Changing a minibinder against UPF0102 protein A3D07_04070, one residue at a time

A phenylalanine stands out from a helix near the N-terminus of the bacterial UPF0102 protein A3D07_04070. Isoleucines and charged residues share its helix, and the site extends to two arginines on strands and a loop near the C-terminus. The binder is a helical miniprotein of 63 residues.

Target sequence: MSTKIKGDIGEEFACKYLAENGYKILERNFRIRGGEIDIIALDGITLVYIEVKTRTSYLFGKPEESITLRKLKFLERSAKFWRAKRENLIKLPDLERIDFVGVDLSDSKPQIKLIKNAFPL

Starting binder: MNELGLPENPTLEDIIEQFAKRVKAMRESAKYYDGDLNTPEGRRARRARDELGAQLVDAYFAQ

This is the structural model for those sequences.
Amino acid sequence: MSTKIKGDIGEEFACKYLAENGYKILERNFRIRGGEIDIIALDGITLVYIEVKTRTSYLFGKPEESITLRKLKFLERSAKFWRAKRENLIKLPDLERIDFVGVDLSDSKPQIKLIKNAFPL
Amino acid sequence: MNELGLPENPTLEDIIEQFAKRVKAMRESAKYYDGDLNTPEGRRARRARDELGAQLVDAYFAQ
């Protein structure tokens, strides 16, 4: 099973978990040249950019350990671009943060870890 | 099996395998699924995949 397929179903688990925790999902898989954002959502009065990482085997470390400084810089750049394209079209909160959702599918039950404000903006 | 192709009380592995099987079939049947998401066809294919995943995940938690 390809890494992309595992990531795609993991993102669906993440979306369900986020919705159950009160997030309102605005957009998924926003892409620009040199960056992407997996999920963009509202958590109350905060605009949240969400990185999702999925693990389906014990061969890798914890999902949150896979994000690099380079990936974080691309995420920040993508977030600025996303907001710039929409802030004149819809009212968006001033507060922003980056959350991380780790999805571990390596066991018989999914394990989902949400880390609010996981990385600096 | 239900309309999603799942047994009664599907396991996590059943969900993952059914998702992979049906996505693979979508990719093999026409290039619109493997197409550029800058096209309406590619975006429709992505939405179909996302809806399938959501349905499978919902079925997992419904038990």

All structures here are predicted, and the effect of each change is judged from the computed interface, not measured. Each variant makes one change to the best design so far and is compared with it.

1. Y60R, in the binder's second helix, sends computed binding sharply down. Tyr60 rests against the target's Pro110, whereas the arginine variant cannot be placed on the target with confidence. Aromatic rings pair well with proline, and a flexible, charged chain is probably a poor substitute.

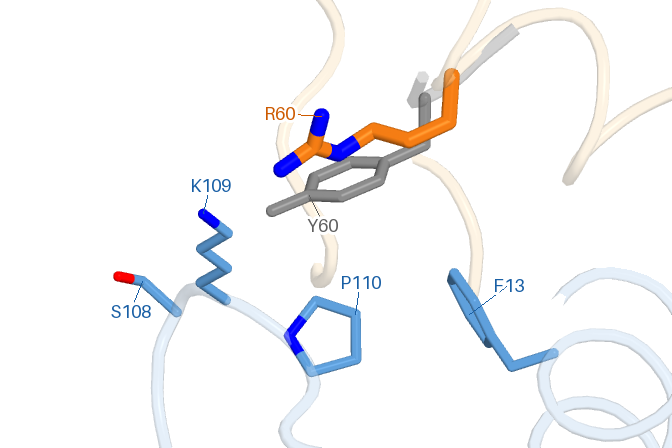
Y60R near the target's Phe13, Lys109 and Pro110, with the old side chain in gray, the new one in orange and target residues in blue. These views use one predicted model apiece and draw its polar contacts as dashes; some don't hold up in repeat predictions, and the text doesn't count them.

2. F19R, in the first helix, makes a much poorer predicted binder. Phe19 lies across the target's Ile5, Asp8 and Ile9, and with arginine there is no reliable model of the complex. Although Asp8 could in principle pair with a positive charge, the flanking isoleucines seem to call for a nonpolar partner.

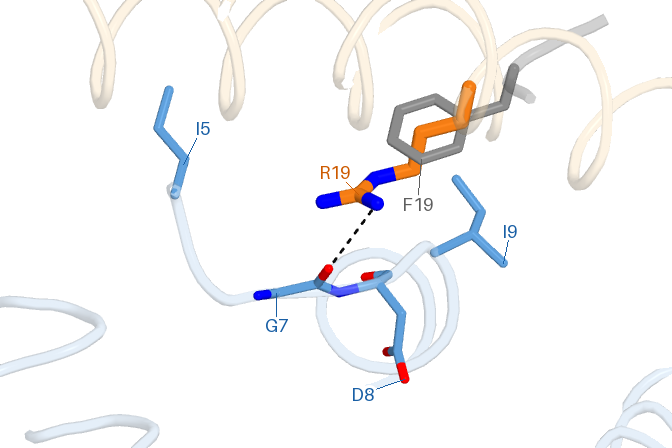
F19R with the target's Ile5, Asp8 and Ile9.

3. With D50P, the modelled interface deteriorates badly. The binder's Asp50 forms a salt bridge with the target's Arg28 while sitting close to the like charge of Glu12. Proline leaves the binding mode uncertain. It lacks a backbone amide hydrogen, so a plausible cause is distortion of the second helix, on top of the lost polar side chain.

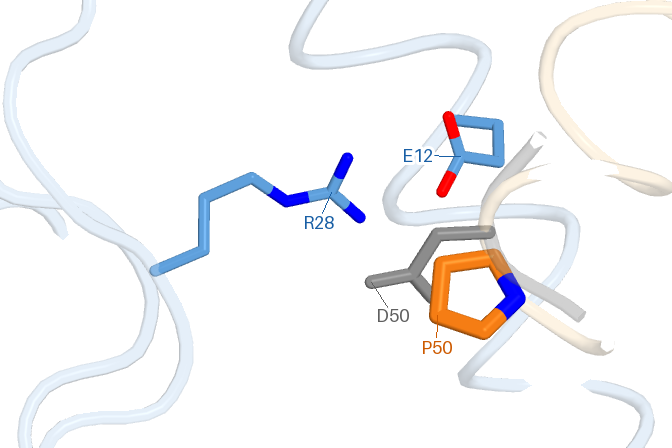
D50P with the target's Glu12 and Arg28.

4. F19V underperforms in silico by a wide margin, and no dependable placement emerges. Valine is nonpolar, so that property alone is not enough. It is probably too short to span the target's Ile5, Asp8 and Ile9 as the ring does, and its branching is less suited to a helix.

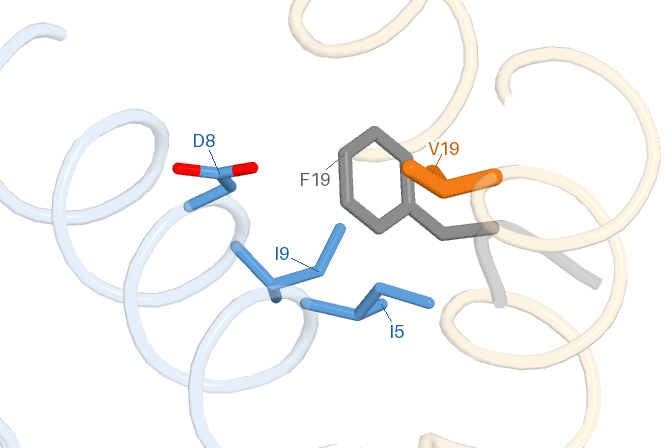
F19V with the target's Ile5, Asp8 and Ile9.

5. Computed binding goes down with A54L. Ala54, in the binder's second helix, only grazes the target's Glu12, and leucine presses against it. Elsewhere, the binder's Ile16 and Leu37 reach the target's Lys6 and Asn29, but its Arg49 comes near the like charge of Arg28. That repulsion, or a greasy group next to a carboxylate, may outweigh the added contact.

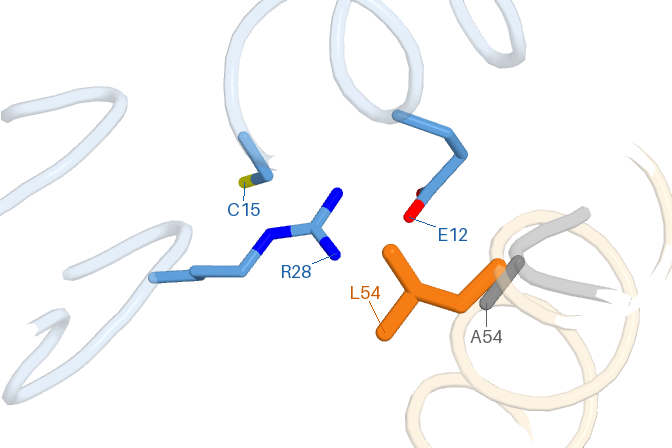
A54L with the target's Glu12, Cys15 and Arg28.

6. F19M is a poorer predicted binder. Methionine keeps the target's Ile5 and Ile9 but misses Asp8. The surroundings shift too: the binder's Asp34 gains a salt bridge to the target's Lys4, while its Ala20 leaves Met1 and its Val57 leaves Lys16. The loss is smaller than with valine or arginine, suggesting that a long nonpolar chain can do part of the ring's job.

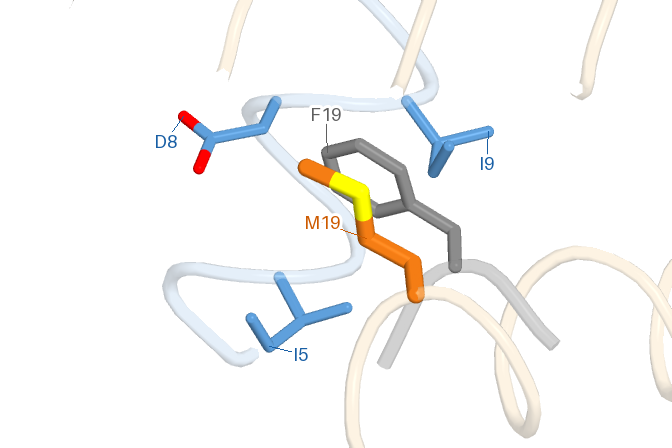
F19M with the target's Ile5, Asp8 and Ile9.

7. Under Y60D, computed binding falls steeply. The tyrosine's contact with the target's Pro110 gives way to a complex too uncertain to interpret. Both charges have now fared badly here, which points to loss of the ring as the likely common cause. The starting design remains the best design so far.

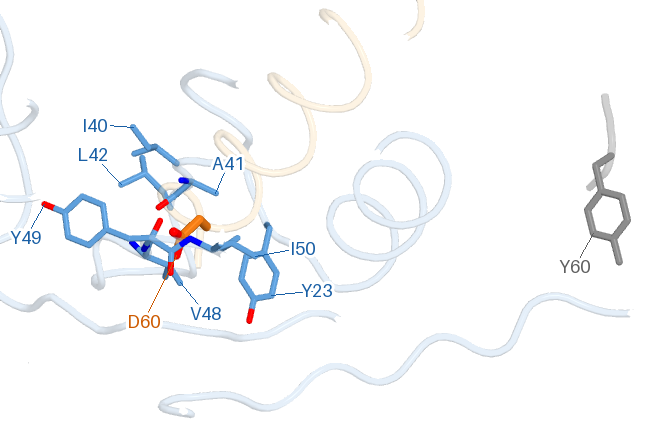
Y60D, with the variant laid onto the earlier design's pose and target residues including Tyr23, Ile40, Leu42 and Tyr49 drawn.

8. D50N improves the modelled interface. Asparagine gives up the salt bridge to the target's Arg28, but still lies against that residue and forms a hydrogen bond with Asn29. The like-charge pairing with Glu12 disappears. The binder's Arg46 also gains a salt bridge to the target's Asp8, and its Tyr60 reaches Phe13. Between an acid and a base, a neutral amide seems the better compromise, and unlike proline it leaves the helix backbone intact. This becomes the best design so far.

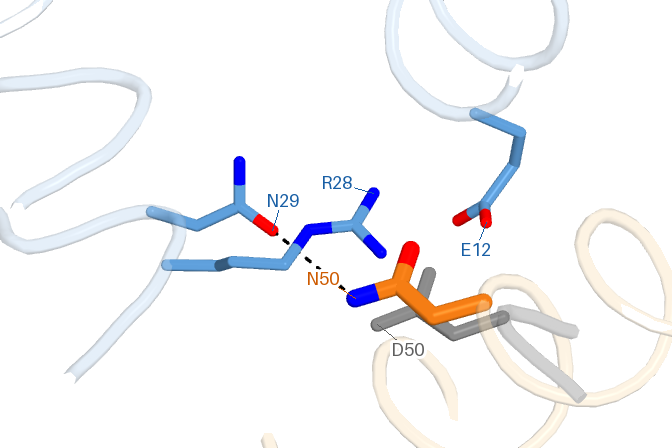
D50N with the target's Glu12, Arg28 and Asn29.

9. A54R, added to D50N, outperforms it in silico. Position 54 has a hydrogen bond involving backbone with the target's Glu12 both before and after, so its own contacts do not explain the gain. Farther away, the binder's loop residue Asp36 forms salt bridges with the target's Lys4 and Arg31, plus a backbone hydrogen bond to Arg31. The binder's Arg46 loses its bridge to Asp8 but also escapes the like charge of Lys4. A positive side chain may suit the neighborhood of Glu12 better than leucine did, though no salt bridge appears. The best design so far now carries D50N and A54R.

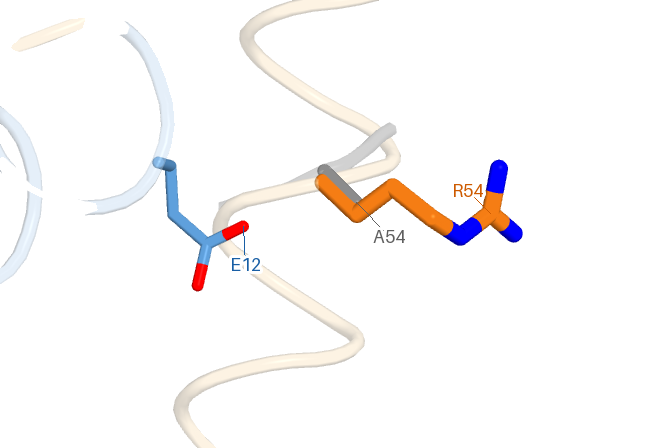
A54R with the target's Glu12.

10. A20Y lowers computed binding. Ala20, in the first helix, touches the target's Met1, and tyrosine reaches Ile5 as well. Meanwhile the binder's Asp36 loses its links to Lys4 and Arg31, and its Leu37 meets Asn29. The larger ring may nudge the binder out of its earlier seating.

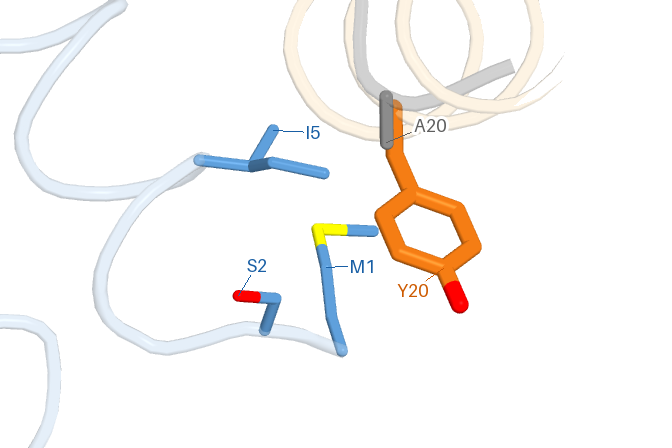
A20Y with the target's Met1, Ser2 and Ile5.

11. R49M leaves computed binding about level. The binder's Arg49 lies against the target's Asp8 and forms a salt bridge with it, but is also close to the positive Lys4. Methionine keeps the packing and drops both charge interactions, which may roughly cancel. In the binder's loop, Asp36 loses some of its links as Leu37 settles against the target's Asn29 and Arg31. Arg49 is retained.

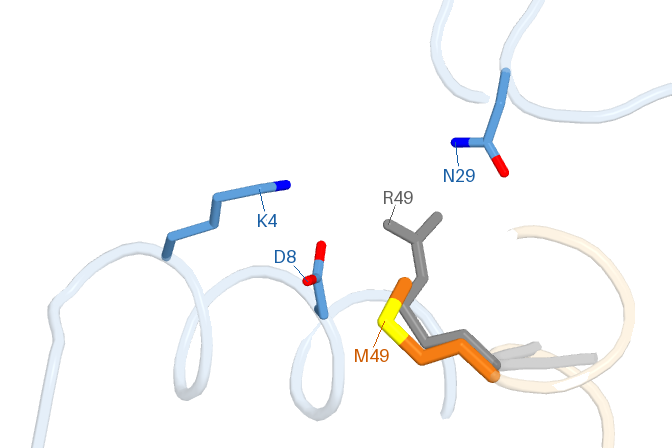
R49M with the target's Lys4, Asp8 and Asn29.

12. N38E performs much the same in silico. Asn38, in the binder's loop, hydrogen-bonds to the backbone of the target's Arg31, whereas glutamate finds no lasting partner. The binder's Asp36 also loses its salt bridges to Lys4 and Arg31. These loop contacts therefore look dispensable, a reason for caution in crediting them with the gain from A54R. The change is not kept.

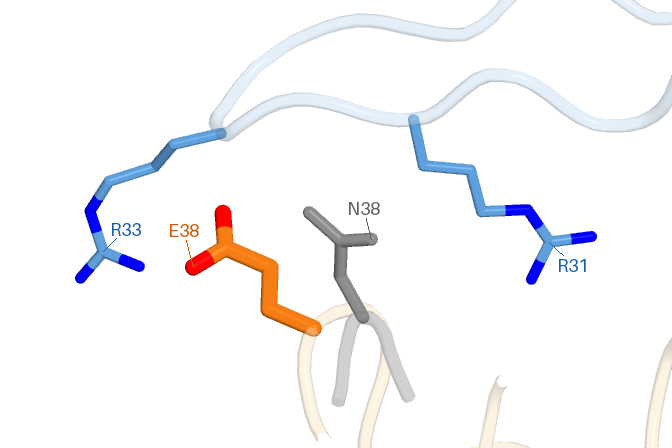
N38E with the target's Arg31 and Arg33.

13. The modelled interface deteriorates greatly with F19S. Serine touches only the target's Ile9, giving up Ile5 and Asp8. The binder's Leu56 reaches Ile9 and its Arg46 pairs with Asp8, while Asp36 lets go of Lys4 and Arg31. Together with the other substitutions at position 19, this suggests that both size and nonpolar character matter.

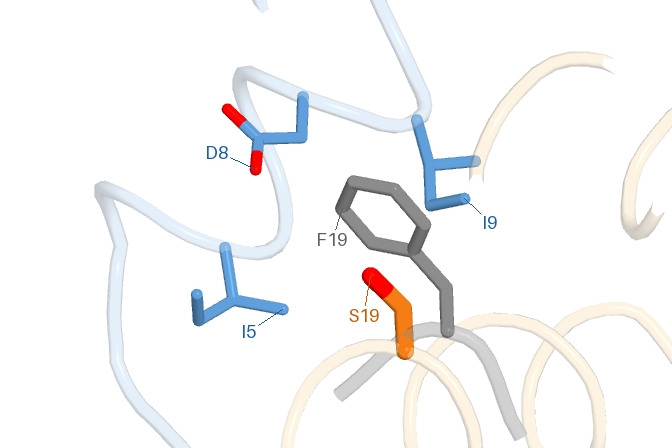
F19S with the target's Ile5, Asp8 and Ile9.

14. I16V makes little difference to computed binding. The binder's Ile16 lies against the target's Met1 and Leu105, and valine keeps Met1 while trading Leu105 for Lys6. The position appears to tolerate a slightly smaller nonpolar residue, but with no clear gain, isoleucine stays.

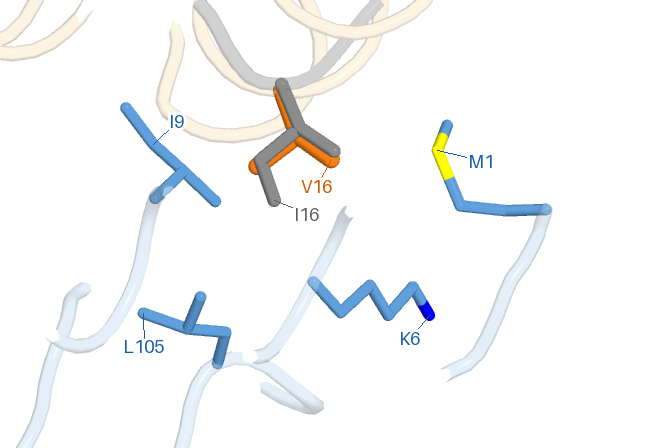
I16V with the target's Met1, Lys6, Ile9 and Leu105.

15. L12W gives a far poorer predicted binder. Leu12, in the binder's first helix, nestles among the target's Phe13, Leu105, Ser108, Lys109 and Pro110. Tryptophan adds Ile9 but loses Ser108 and Lys109. The binder's Ile16 also parts from Leu105, and its Asp36 from Lys4. The indole is probably too bulky to sit where leucine does.

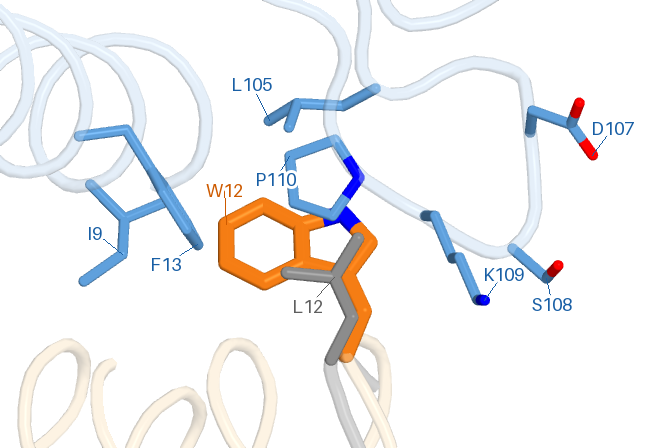
L12W with the target's Ile9, Phe13, Leu105, Ser108, Lys109 and Pro110.

16. L12N also takes computed binding a long way down. Asparagine stays against the target's loop, hydrogen-bonding to the backbone of Asp107 and Lys109, and its own backbone bonds with that of Ser108. However, it loses Phe13, and the binder's Ile16 again leaves Leu105. The new hydrogen bonds apparently cannot repay the loss of nonpolar packing, perhaps because water serves those backbone groups just as well.

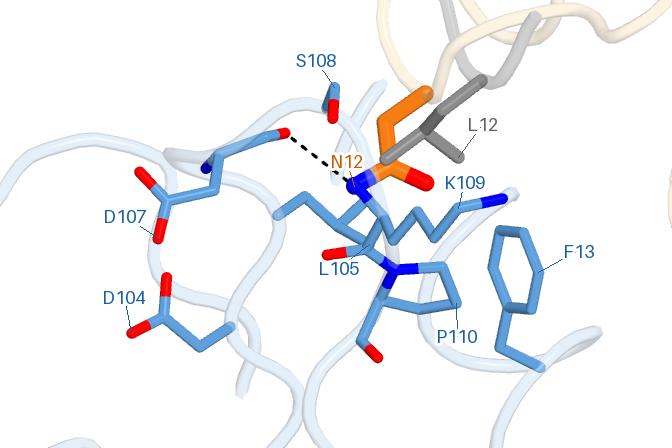
L12N with the target's Phe13, Leu105, Asp107, Ser108, Lys109 and Pro110.

17. In silico, L12F underperforms severely. Phenylalanine keeps the target's Leu105, Ser108 and Pro110 but misses Phe13 and Lys109. As with the other changes here, the binder's Ile16 separates from Leu105 and its Asp36 from Lys4. The recess seems to select for leucine's shape as well as its nonpolar character, since neither aromatic residue reproduces its reach.

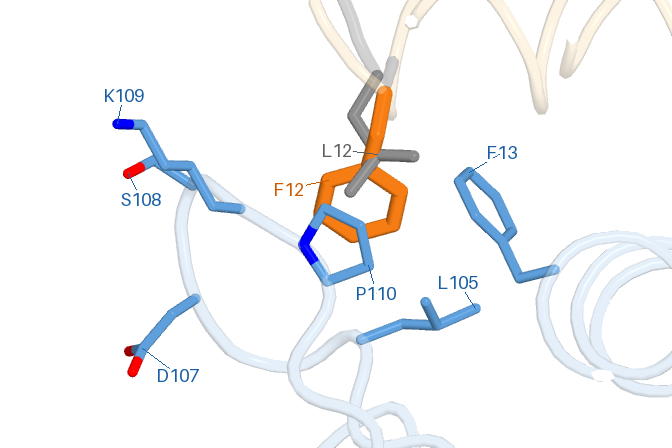
L12F with the target's Phe13, Leu105, Ser108, Lys109 and Pro110.

18. With E17W, computed binding goes down. Glutamate and tryptophan at this first-helix position both just brush the target's Met1, so the local contacts offer no explanation. At a distance, the binder's Asp36 loses Lys4 and Arg31, and its Arg46 approaches the like charge of Lys4. The cost may be indirect, although N38E lost the Asp36 salt bridges without harm.

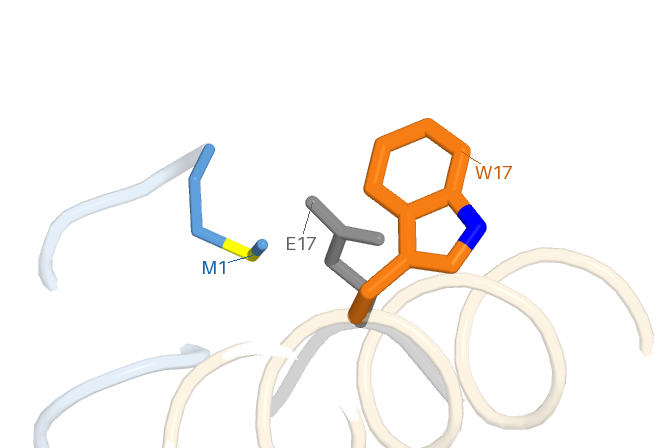
E17W with the target's Met1.

The best design overall carries D50N and A54R. It is a far better predicted binder than the starting design, and its interface is modelled with confidence.

Final binder: MNELGLPENPTLEDIIEQFAKRVKAMRESAKYYDGDLNTPEGRRARRARNELGRQLVDAYFAQ

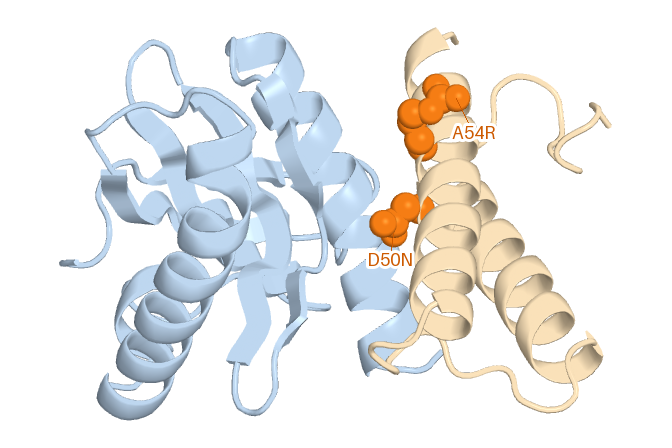
The whole final complex, with the target in pale blue, the binder in pale orange and the side chains changed by D50N and A54R as orange spheres.

Against this target, the predictions favor an interface carried by well-fitted nonpolar residues. The binder needs leucine at position 12, between the target's Phe13 and the loop from Leu105 to Pro110. It needs a broad nonpolar side chain at 19, across the target's Ile5 and Ile9, with phenylalanine the best of those tried. At 60, tyrosine against Phe13 and Pro110 is strongly preferred to either charge. The binder's Val57 and Phe61 also cover Phe13, and its Asp58 pairs with the target's Lys16, but these positions are untested.

On the polar side, the predictions favor a neutral amide at binder position 50, hydrogen-bonding to the target's Arg28 and Asn29, and arginine at 54, beside Glu12. There is some latitude for valine at 16, glutamate at 38 and methionine at 49. They argue against aromatic or polar replacements for Leu12, small or charged residues at 19, proline at 50, leucine at 54, and large rings at 17 or 20.